# Reading a nanobody interface on ClpS

A glutamate flanked by a phenylalanine and a tryptophan marks a helical patch on the ATP-dependent Clp protease adaptor protein ClpS, the target of a 125-residue nanobody. All structures and binding outcomes here come from computational prediction, and none has been measured in an assay.

Target sequence: MPKSIYTVDLVNNPKTVEWEDVDVLTATDDPFSLIVWNDEVNTFEWVIETLMEVCGQTQEQAEQCAMIIHTKGKYAVKRGSYDELKPQCDAITDRGIGATIEILSES

Starting nanobody: QVQLQESGGGLVQAGGSLRLSCTTSGFTVSSIDLSWFRQAPGEEREFVGAILRFLGITYYADSVKGRFTISRDNAKNTFYLQMNSLKTEDTAVYYCAARSRPRPTVDRPEDYDYWGQGTQVTVSS

Structure prediction before any mutation:
């Protein structure tokens, strides 16, 4: 079952919101995740090469990510702003690998 | 300059075993993907199996799973295809093929840039 994780933060109460806005601003260091999804078509080596070329990962990082994607069905391979992640997400999907940008939740 | 040389082909009885070798030059063995293909007369080249560069993960066609094993020996710059429990339908010319860049899949001959000359395997009943 795929899990979509996103947070809607509405500022409706100024005093409570000031505390929550500060917490949200602190939490917005990297509010989005680039999620890569497992499939039964692409080889590990294609996924590894893609993470290295598109996301700038080292080979060791990309190998670890590929194994987690395979065993868990998906993995957040990078955190950042939407504008940073969108081109990378598109480059990954252009290579035939499933990828989405999702709002990061607390683990 | 990349070269591939197969060896180890021959005549073998059904149920027997044979080991093919593919000696490489111009590559570091751990930096290439290598596949074995085979071709019977009048048929297209058929994927047999592959060993891929980063993790050394192996892939096999369904027709050979459990009977064939691919390995590599970095010190000898050589890849092997161990063929056990051979059947007459395994009769073919066997080719090793290499590529220096990864591709999404393993089983397309057009994804491989370097090919050996082939070695004949004949399985008699």
């Amino acid at each position: 079952m795929p899990k979509s994780i996103y947070t809607v933060d509405l500022v409706n109460n100024p005093k409570t919101v000031e505390w929550e806005d500060v917490d949200v601003l602190t939490a917005t260091d990297d509010p989005f995740s680039l999620i890569v999804w497992n499939d039964e078509v692409n080889t590990f080596e294609w996924v590894i090469e893609t993470l290295m070329e598109v996301c700038g990962q080292t080979q060791e990082q990309a190998e670890q990510c590929a194994m987690i994607i395979h065993t868990k069905g998906k993995y957040a391979v990078k955190r950042g702003s939407y504008d940073e992640l969108k081109p990378q997400c598109d480059a990954i999907t252009d290579r035939g690998i499933g990828a989405t940008i999702e709002i990061l939740s607390e683990s | 300059q990349v070269q591939l040389q197969e060896s180890g082909g021959g005549l073998v009885q059904a149920g027997g075993s044979l080991r093919l070798s593919c000696t490489t030059s111009g590559f570091t063995v751990s930096s290439i993907d290598l596949s074995w293909f085979r071709q019977a007369p009048g048929e297209e080249r058929e994927f047999v199996g592959a060993i891929l560069r980063f993790l050394g993960i192996t892939y096999y066609a369904d027709s050979v799973k459990g009977r064939f094993t691919i390995s590599r020996d970095n010190a000898k710059n050589t890849f092997y295809l161990q063929m056990n429990s051979l059947k007459t339908e395994d009769t073919a010319v066997y080719y090793c093929a290499a590529r220096s860049r990864p591709r999404p899949t393993v089983d397309r001959p057009e994804d491989y840039d370097y090919w050996g000359q082939g070695t004949q395997v004949t399985v008699s009943s």

Residues are numbered sequentially along each chain, not by an antibody scheme. The glutamate is ClpS Glu45, and the nanobody meets the patch with its CDR2 and CDR3 loops. Each mutant carries one nanobody substitution and is compared with the baseline, the best design so far.

## Leu55Ile

Leu55 in CDR2 rests against ClpS Ile48, Glu63 and Met67. Is the nanobody predicted to be a worse binder after Leu55Ile?

Result: Yes, it is predicted to bind worse. The mutant has no reliable pose, so its contacts are unknown. Isoleucine branches closer to the backbone, which may spoil the fit.

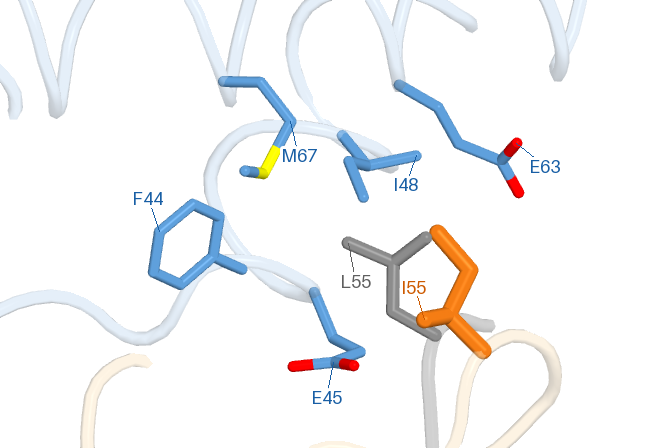
Leu55Ile overlaid on the baseline pose, with the old side chain gray, the new one orange, and ClpS residues, including Ile48, Glu63 and Met67, blue. In every panel, a dashed line is a polar contact in that particular model; the text goes by what most predictions agree on, which may be fewer bonds.

## Tyr59Ser

Tyr59 in CDR2 lies against ClpS Thr43. Is predicted binding lower or higher after Tyr59Ser?

Result: Lower. No dependable complex emerges, perhaps because serine is too short to cover the threonine as the ring does.

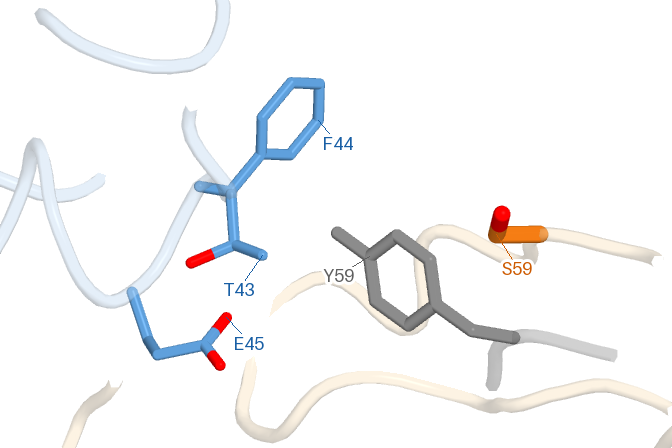
Tyr59Ser beside ClpS Thr43, Phe44 and Glu45.

## Ile57Gly

Ile57 in CDR2 contacts ClpS Phe44. Is Ile57Gly tolerated without loss of predicted affinity?

Result: No, predicted affinity drops. The nanobody's placement becomes uncertain, plausibly because glycine leaves the aromatic ring without a hydrophobic partner.

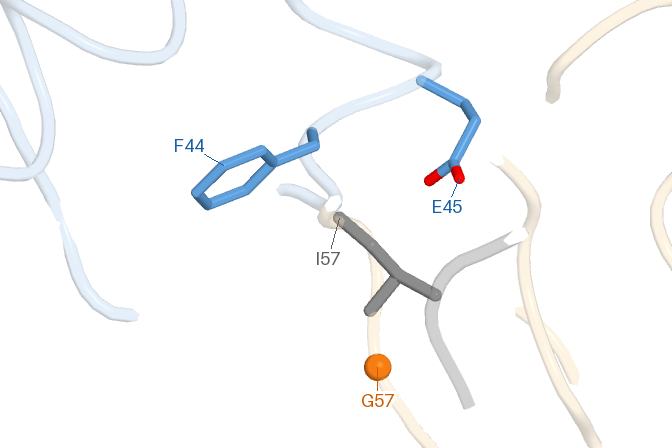
Ile57Gly near ClpS Phe44 and Glu45.

## Pro104Phe

Pro104 in CDR3 leans on ClpS Trp46 and shares a backbone-to-backbone hydrogen bond with ClpS Thr43. Is the Pro104Phe mutant expected to hold on as well as before?

Result: No, it is expected to hold on less well. Its contacts are unresolved. Proline's constrained ring may position the backbone for that hydrogen bond.

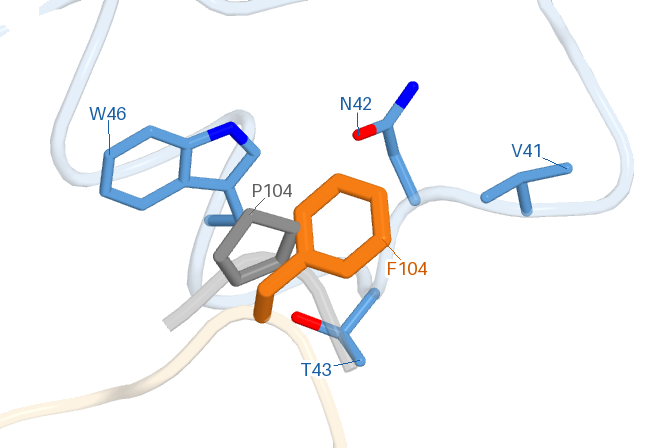
Pro104Phe with ClpS Val41, Asn42, Thr43 and Trp46.

## Val106Leu

Val106 in CDR3 only grazes ClpS Thr43. Does Val106Leu make a worse predicted binder than the baseline?

Result: Yes, modelled binding is worse. No convincing pose forms, and so slight an original contact does not explain the loss.

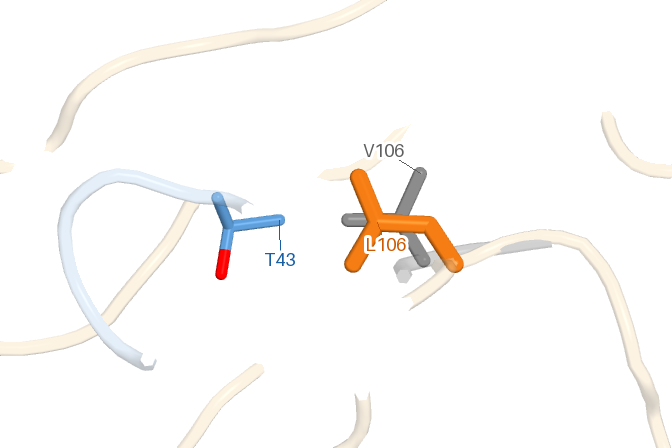
Val106Leu overlaid on the baseline pose near ClpS Thr43.

## Thr105Glu

Thr105 in CDR3 brushes ClpS Val41 and Thr43. Is computed binding lower or higher after Thr105Glu?

Result: Lower. The bound arrangement is uncertain. A negative charge may be unwelcome near an already acidic patch.

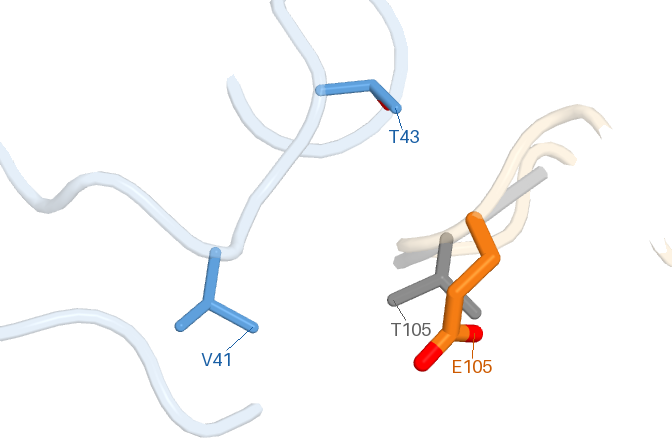
Thr105Glu beside ClpS Val41 and Thr43.

## Leu55Phe

An aromatic ring replaces the CDR2 leucine that meets ClpS Ile48, Glu63 and Met67. Is Leu55Phe tolerated without loss of modelled affinity?

Result: No, modelled affinity falls. The mutant cannot be placed reliably. Together with the isoleucine result, this suggests that shape matters here beyond hydrophobicity.

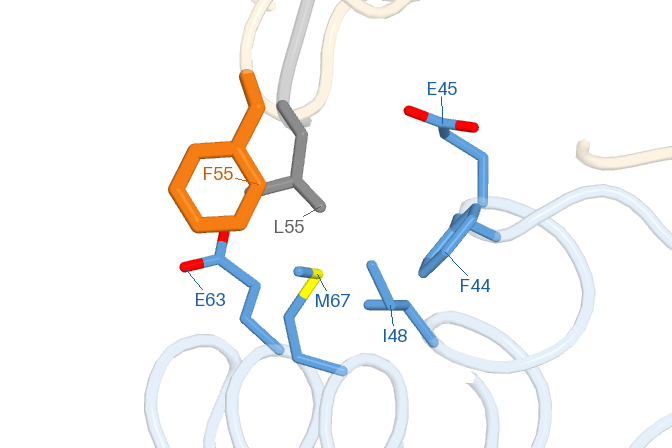
Leu55Phe overlaid on the baseline pose by ClpS Ile48, Glu63 and Met67.

## Leu52His

Leu52 in CDR2 presses against ClpS Thr43 and Glu45. Does the Leu52His mutant keep its predicted hold on the target?

Result: No, its predicted hold is weaker. No clear pose results. Histidine could in principle hydrogen-bond to glutamate, but its rigid ring may be hard to accommodate here.

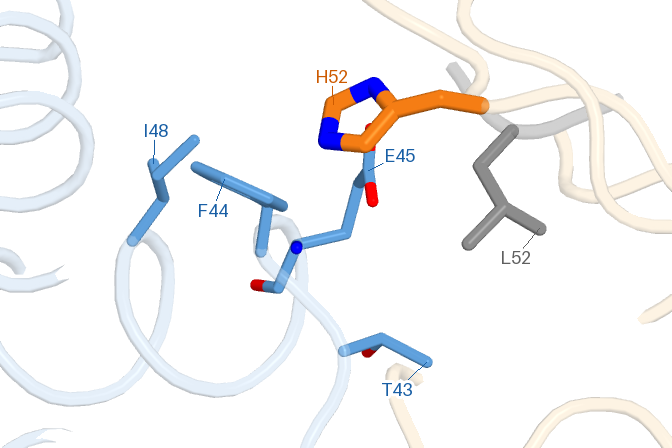
Leu52His overlaid on the baseline pose near ClpS Thr43 and Glu45.

## Leu55Asp

A carboxylate replaces the CDR2 leucine lying against ClpS Ile48, Glu63 and Met67. Is Leu55Asp expected to bind worse than the baseline?

Result: Yes, it is expected to bind worse. Its position is poorly defined. Aspartate probably gives up leucine's nonpolar fit and may also repel ClpS Glu63.

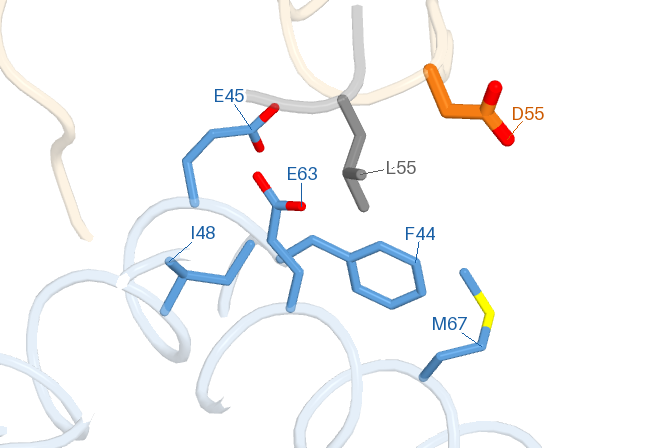
Leu55Asp with ClpS Ile48, Glu63 and Met67.

## Arg103Glu

Arg103 in CDR3 hydrogen-bonds through its backbone to ClpS Thr43. Is predicted binding lower or higher after Arg103Glu?

Result: Lower. There is no trustworthy pose to inspect. Glutamate has the same backbone atoms, so the cause may be charge reversal near an acidic target, or an altered loop shape.

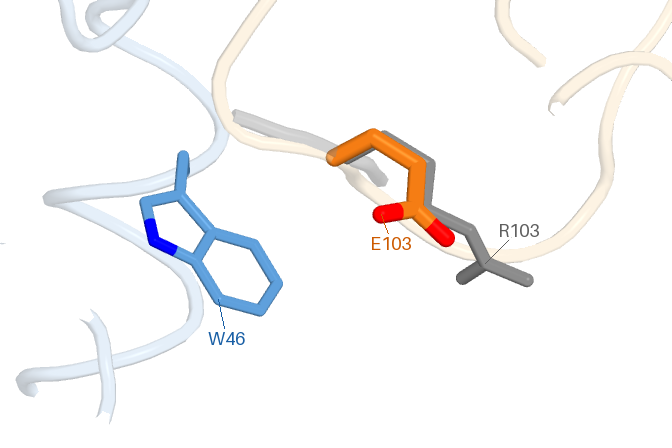
Arg103Glu overlaid on the baseline pose near ClpS Trp46.

## Tyr59Phe

This substitution removes only the hydroxyl from the CDR2 tyrosine that covers ClpS Thr43. Is Tyr59Phe tolerated without loss of computed affinity?

Result: No, computed affinity declines. The complex is left in doubt. Since serine also falls short, the position seems to need both the ring and the hydroxyl at its tip.

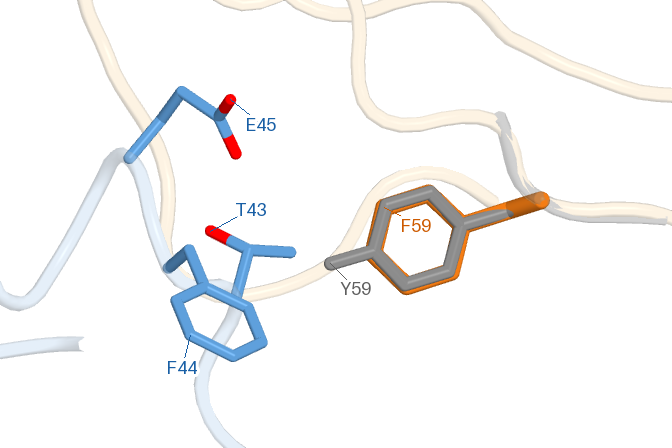
Tyr59Phe overlaid on the baseline pose by ClpS Thr43, Phe44 and Glu45.

## Thr105Asp

Aspartate replaces the CDR3 threonine that lightly touches ClpS Val41 and Thr43. Is the Thr105Asp mutant predicted to hold on as well as before?

Result: No, it is predicted to hold on less well. It finds no settled pose. Acids of both lengths lose ground, implicating either their charge or a role for threonine in shaping the loop.

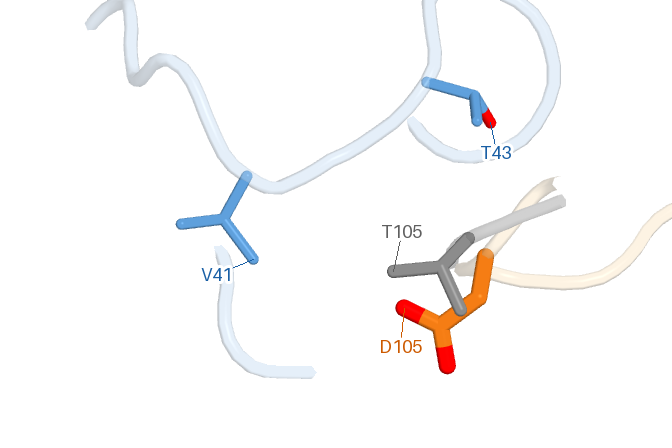
Thr105Asp beside ClpS Val41 and Thr43.

## Pro104Val

Valine is close in size to the CDR3 proline that contacts ClpS Trp46 and bonds to the backbone of ClpS Thr43. Is Pro104Val a worse predicted binder than the baseline?

Result: Yes, predicted binding is worse. New contacts cannot be assigned. Neither a large nor a small hydrophobic residue replaces proline, which points toward its backbone constraint.

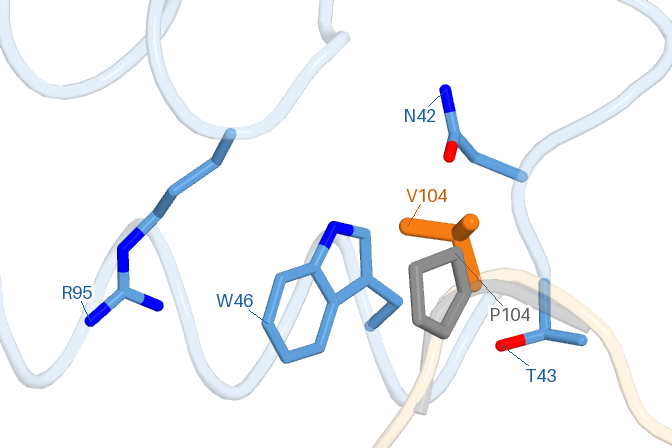
Pro104Val overlaid on the baseline pose near ClpS Thr43 and Trp46.

## Phe54Trp

Phe54 in CDR2 sits against ClpS Glu45, Ile48 and Gln59. Is modelled binding lower or higher after Phe54Trp?

Result: Higher, and this mutant becomes the baseline. Trp54 keeps the same three partners, and its larger ring probably covers them more fully. Elsewhere, nanobody Pro102 gains contact with ClpS Glu45, while nanobody Leu55 loses its contact with ClpS Ile48.

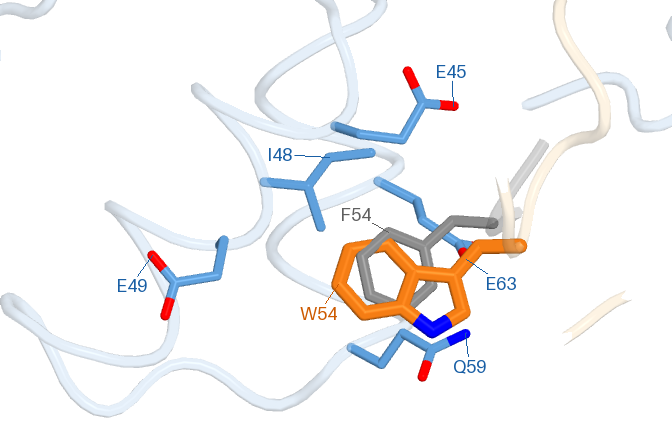
Phe54Trp with the earlier nanobody overlaid on the new pose, near ClpS Glu45, Ile48 and Gln59.

## Leu55Ile, revisited

In the current baseline, Leu55 of CDR2 rests mainly on ClpS Glu63. Is Leu55Ile tolerated here without loss of predicted affinity?

Result: No, predicted affinity falls sharply. Again the pose is unreliable. The apparent preference for leucine's branching persists with either aromatic neighbor.

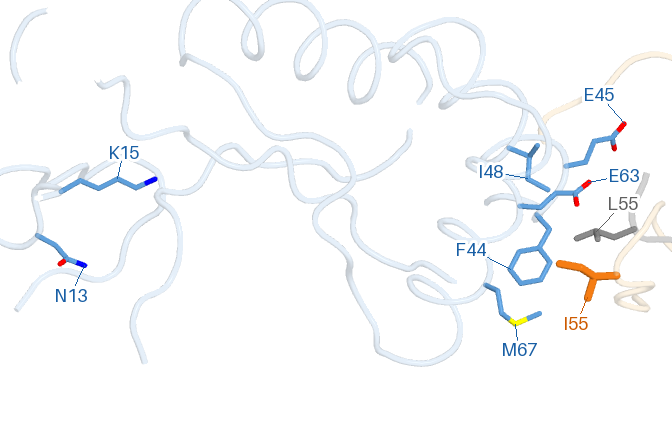
Leu55Ile with ClpS Ile48, Glu63 and Met67.

## Ile57Asp

An acid replaces the CDR2 isoleucine that meets ClpS Phe44. Is the Ile57Asp mutant expected to hold on as well as the baseline?

Result: No, it is expected to hold on far less well. No credible pose is found. Like glycine, aspartate presumably deprives the phenylalanine of nonpolar contact, and it adds negative charge near ClpS Glu45.

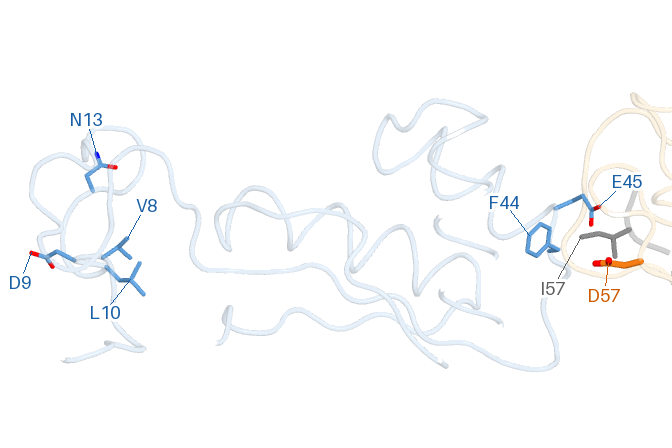
Ile57Asp near ClpS Phe44 and Glu45.

## Pro102Lys

Pro102 in CDR3 nestles against ClpS Glu45, Trp46 and Glu49. Is the nanobody predicted to be a worse binder after Pro102Lys?

Result: Yes, it is predicted to bind far worse. Its placement is uncertain. Although lysine could pair with the glutamates, proline's compact shape and rigidity appear to matter more.

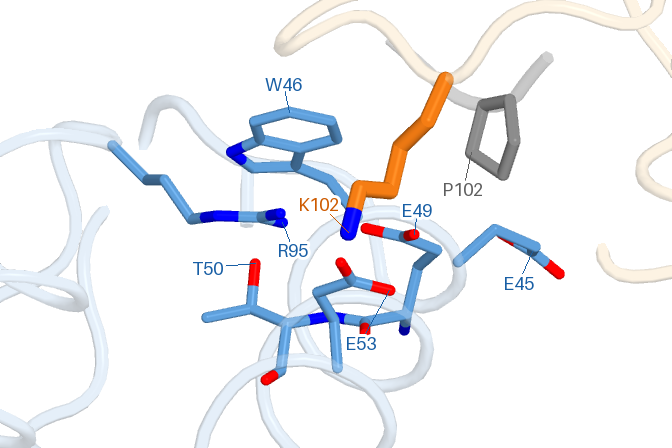
Pro102Lys overlaid on the baseline pose by ClpS Glu45, Trp46 and Glu49.

## Leu55Gly

Glycine removes the CDR2 side chain that rests on ClpS Glu63. Is computed binding lower or higher after Leu55Gly?

Result: Much lower. The interface is unresolved. Glycine likely leaves empty a space that leucine fits, and it may loosen the loop.

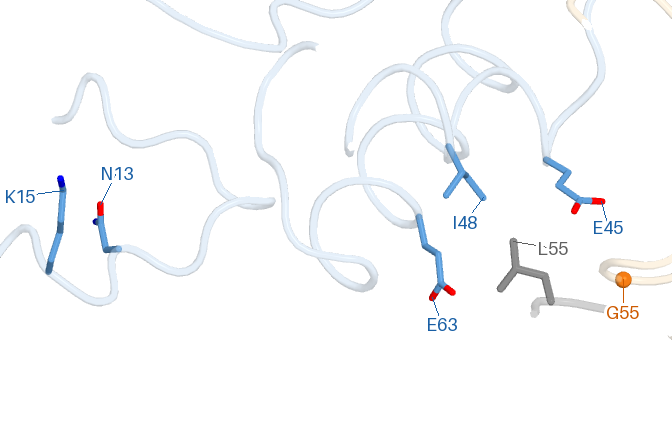
Leu55Gly with ClpS Glu45, Ile48 and Glu63.

## Leu52Gly

Glycine removes the CDR2 side chain that lies against ClpS Thr43 and Glu45. Is Leu52Gly tolerated without loss of predicted affinity?

Result: Yes, and predicted affinity even improves greatly, so the substitution is kept. Gly52 only skims ClpS Glu45, but the pose shifts. Nanobody Leu55 regains ClpS Ile48 and Met67, and nanobody Tyr59 gains a hydrogen bond to ClpS Glu45. Removing bulk, or freeing the backbone, may let the neighbors settle into place in a way that neither leucine nor histidine allows.

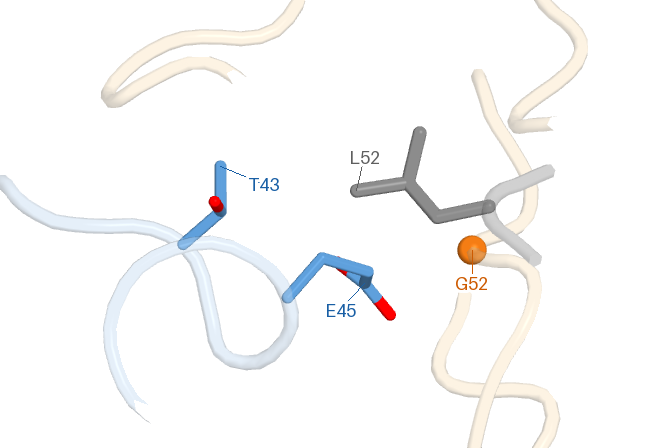
Leu52Gly beside ClpS Thr43 and Glu45.

## The resulting nanobody

The best design is Leu52Gly + Phe54Trp, predicted to bind far better than the starting nanobody. Leu52Gly is tested only with Trp54 present, so its effect alone is unknown.

Final sequence: QVQLQESGGGLVQAGGSLRLSCTTSGFTVSSIDLSWFRQAPGEEREFVGAIGRWLGITYYADSVKGRFTISRDNAKNTFYLQMNSLKTEDTAVYYCAARSRPRPTVDRPEDYDYWGQGTQVTVSS

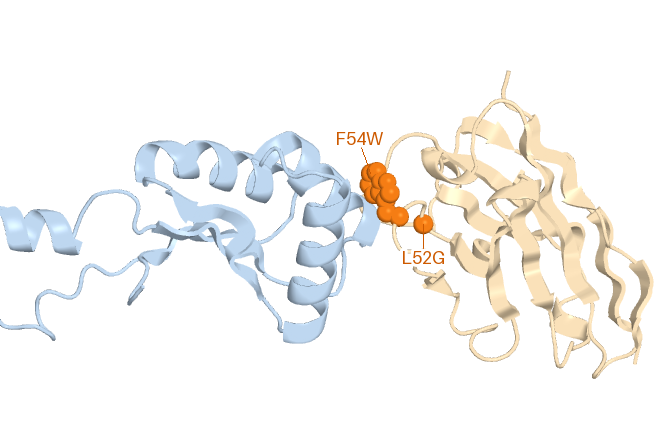
The whole final complex, with ClpS pale blue, the nanobody pale orange, and the Leu52Gly + Phe54Trp changes as orange spheres.

## What ClpS asks of a binder

In CDR2, the predictions favor a large aromatic residue at position 54 and glycine at 52. In the confidently modelled final complex, Trp54 spreads across ClpS Glu45, Ile48, Glu49, Met52, Gln59 and Glu63, and hydrogen-bonds to that glutamine. Leucine at 55 suits ClpS Ile48, Glu63 and Met67, while hydrophobic isoleucine at 57 meets ClpS Phe44. Tyrosine at nanobody position 59 covers ClpS Thr43 and hydrogen-bonds to the target's Phe44 backbone and Glu45.

In CDR3, the predictions favor keeping both prolines. Pro102 contacts ClpS Glu45, Trp46 and Glu49, and Pro104 shares that tryptophan. The backbones of nanobody Arg103 and Pro104 hydrogen-bond to ClpS Thr43.

The predictions disfavor acids at nanobody positions 55, 57, 103 and 105, although Asp33 in CDR1 remains near the like-charged ClpS Glu45 and is untested. They also disfavor histidine at 52, lysine at 102, and even the conservative Leu55Ile, Tyr59Phe and Val106Leu. Overall, they favor closely fitted nonpolar and aromatic side chains around ClpS Glu45, with room left at nanobody position 52.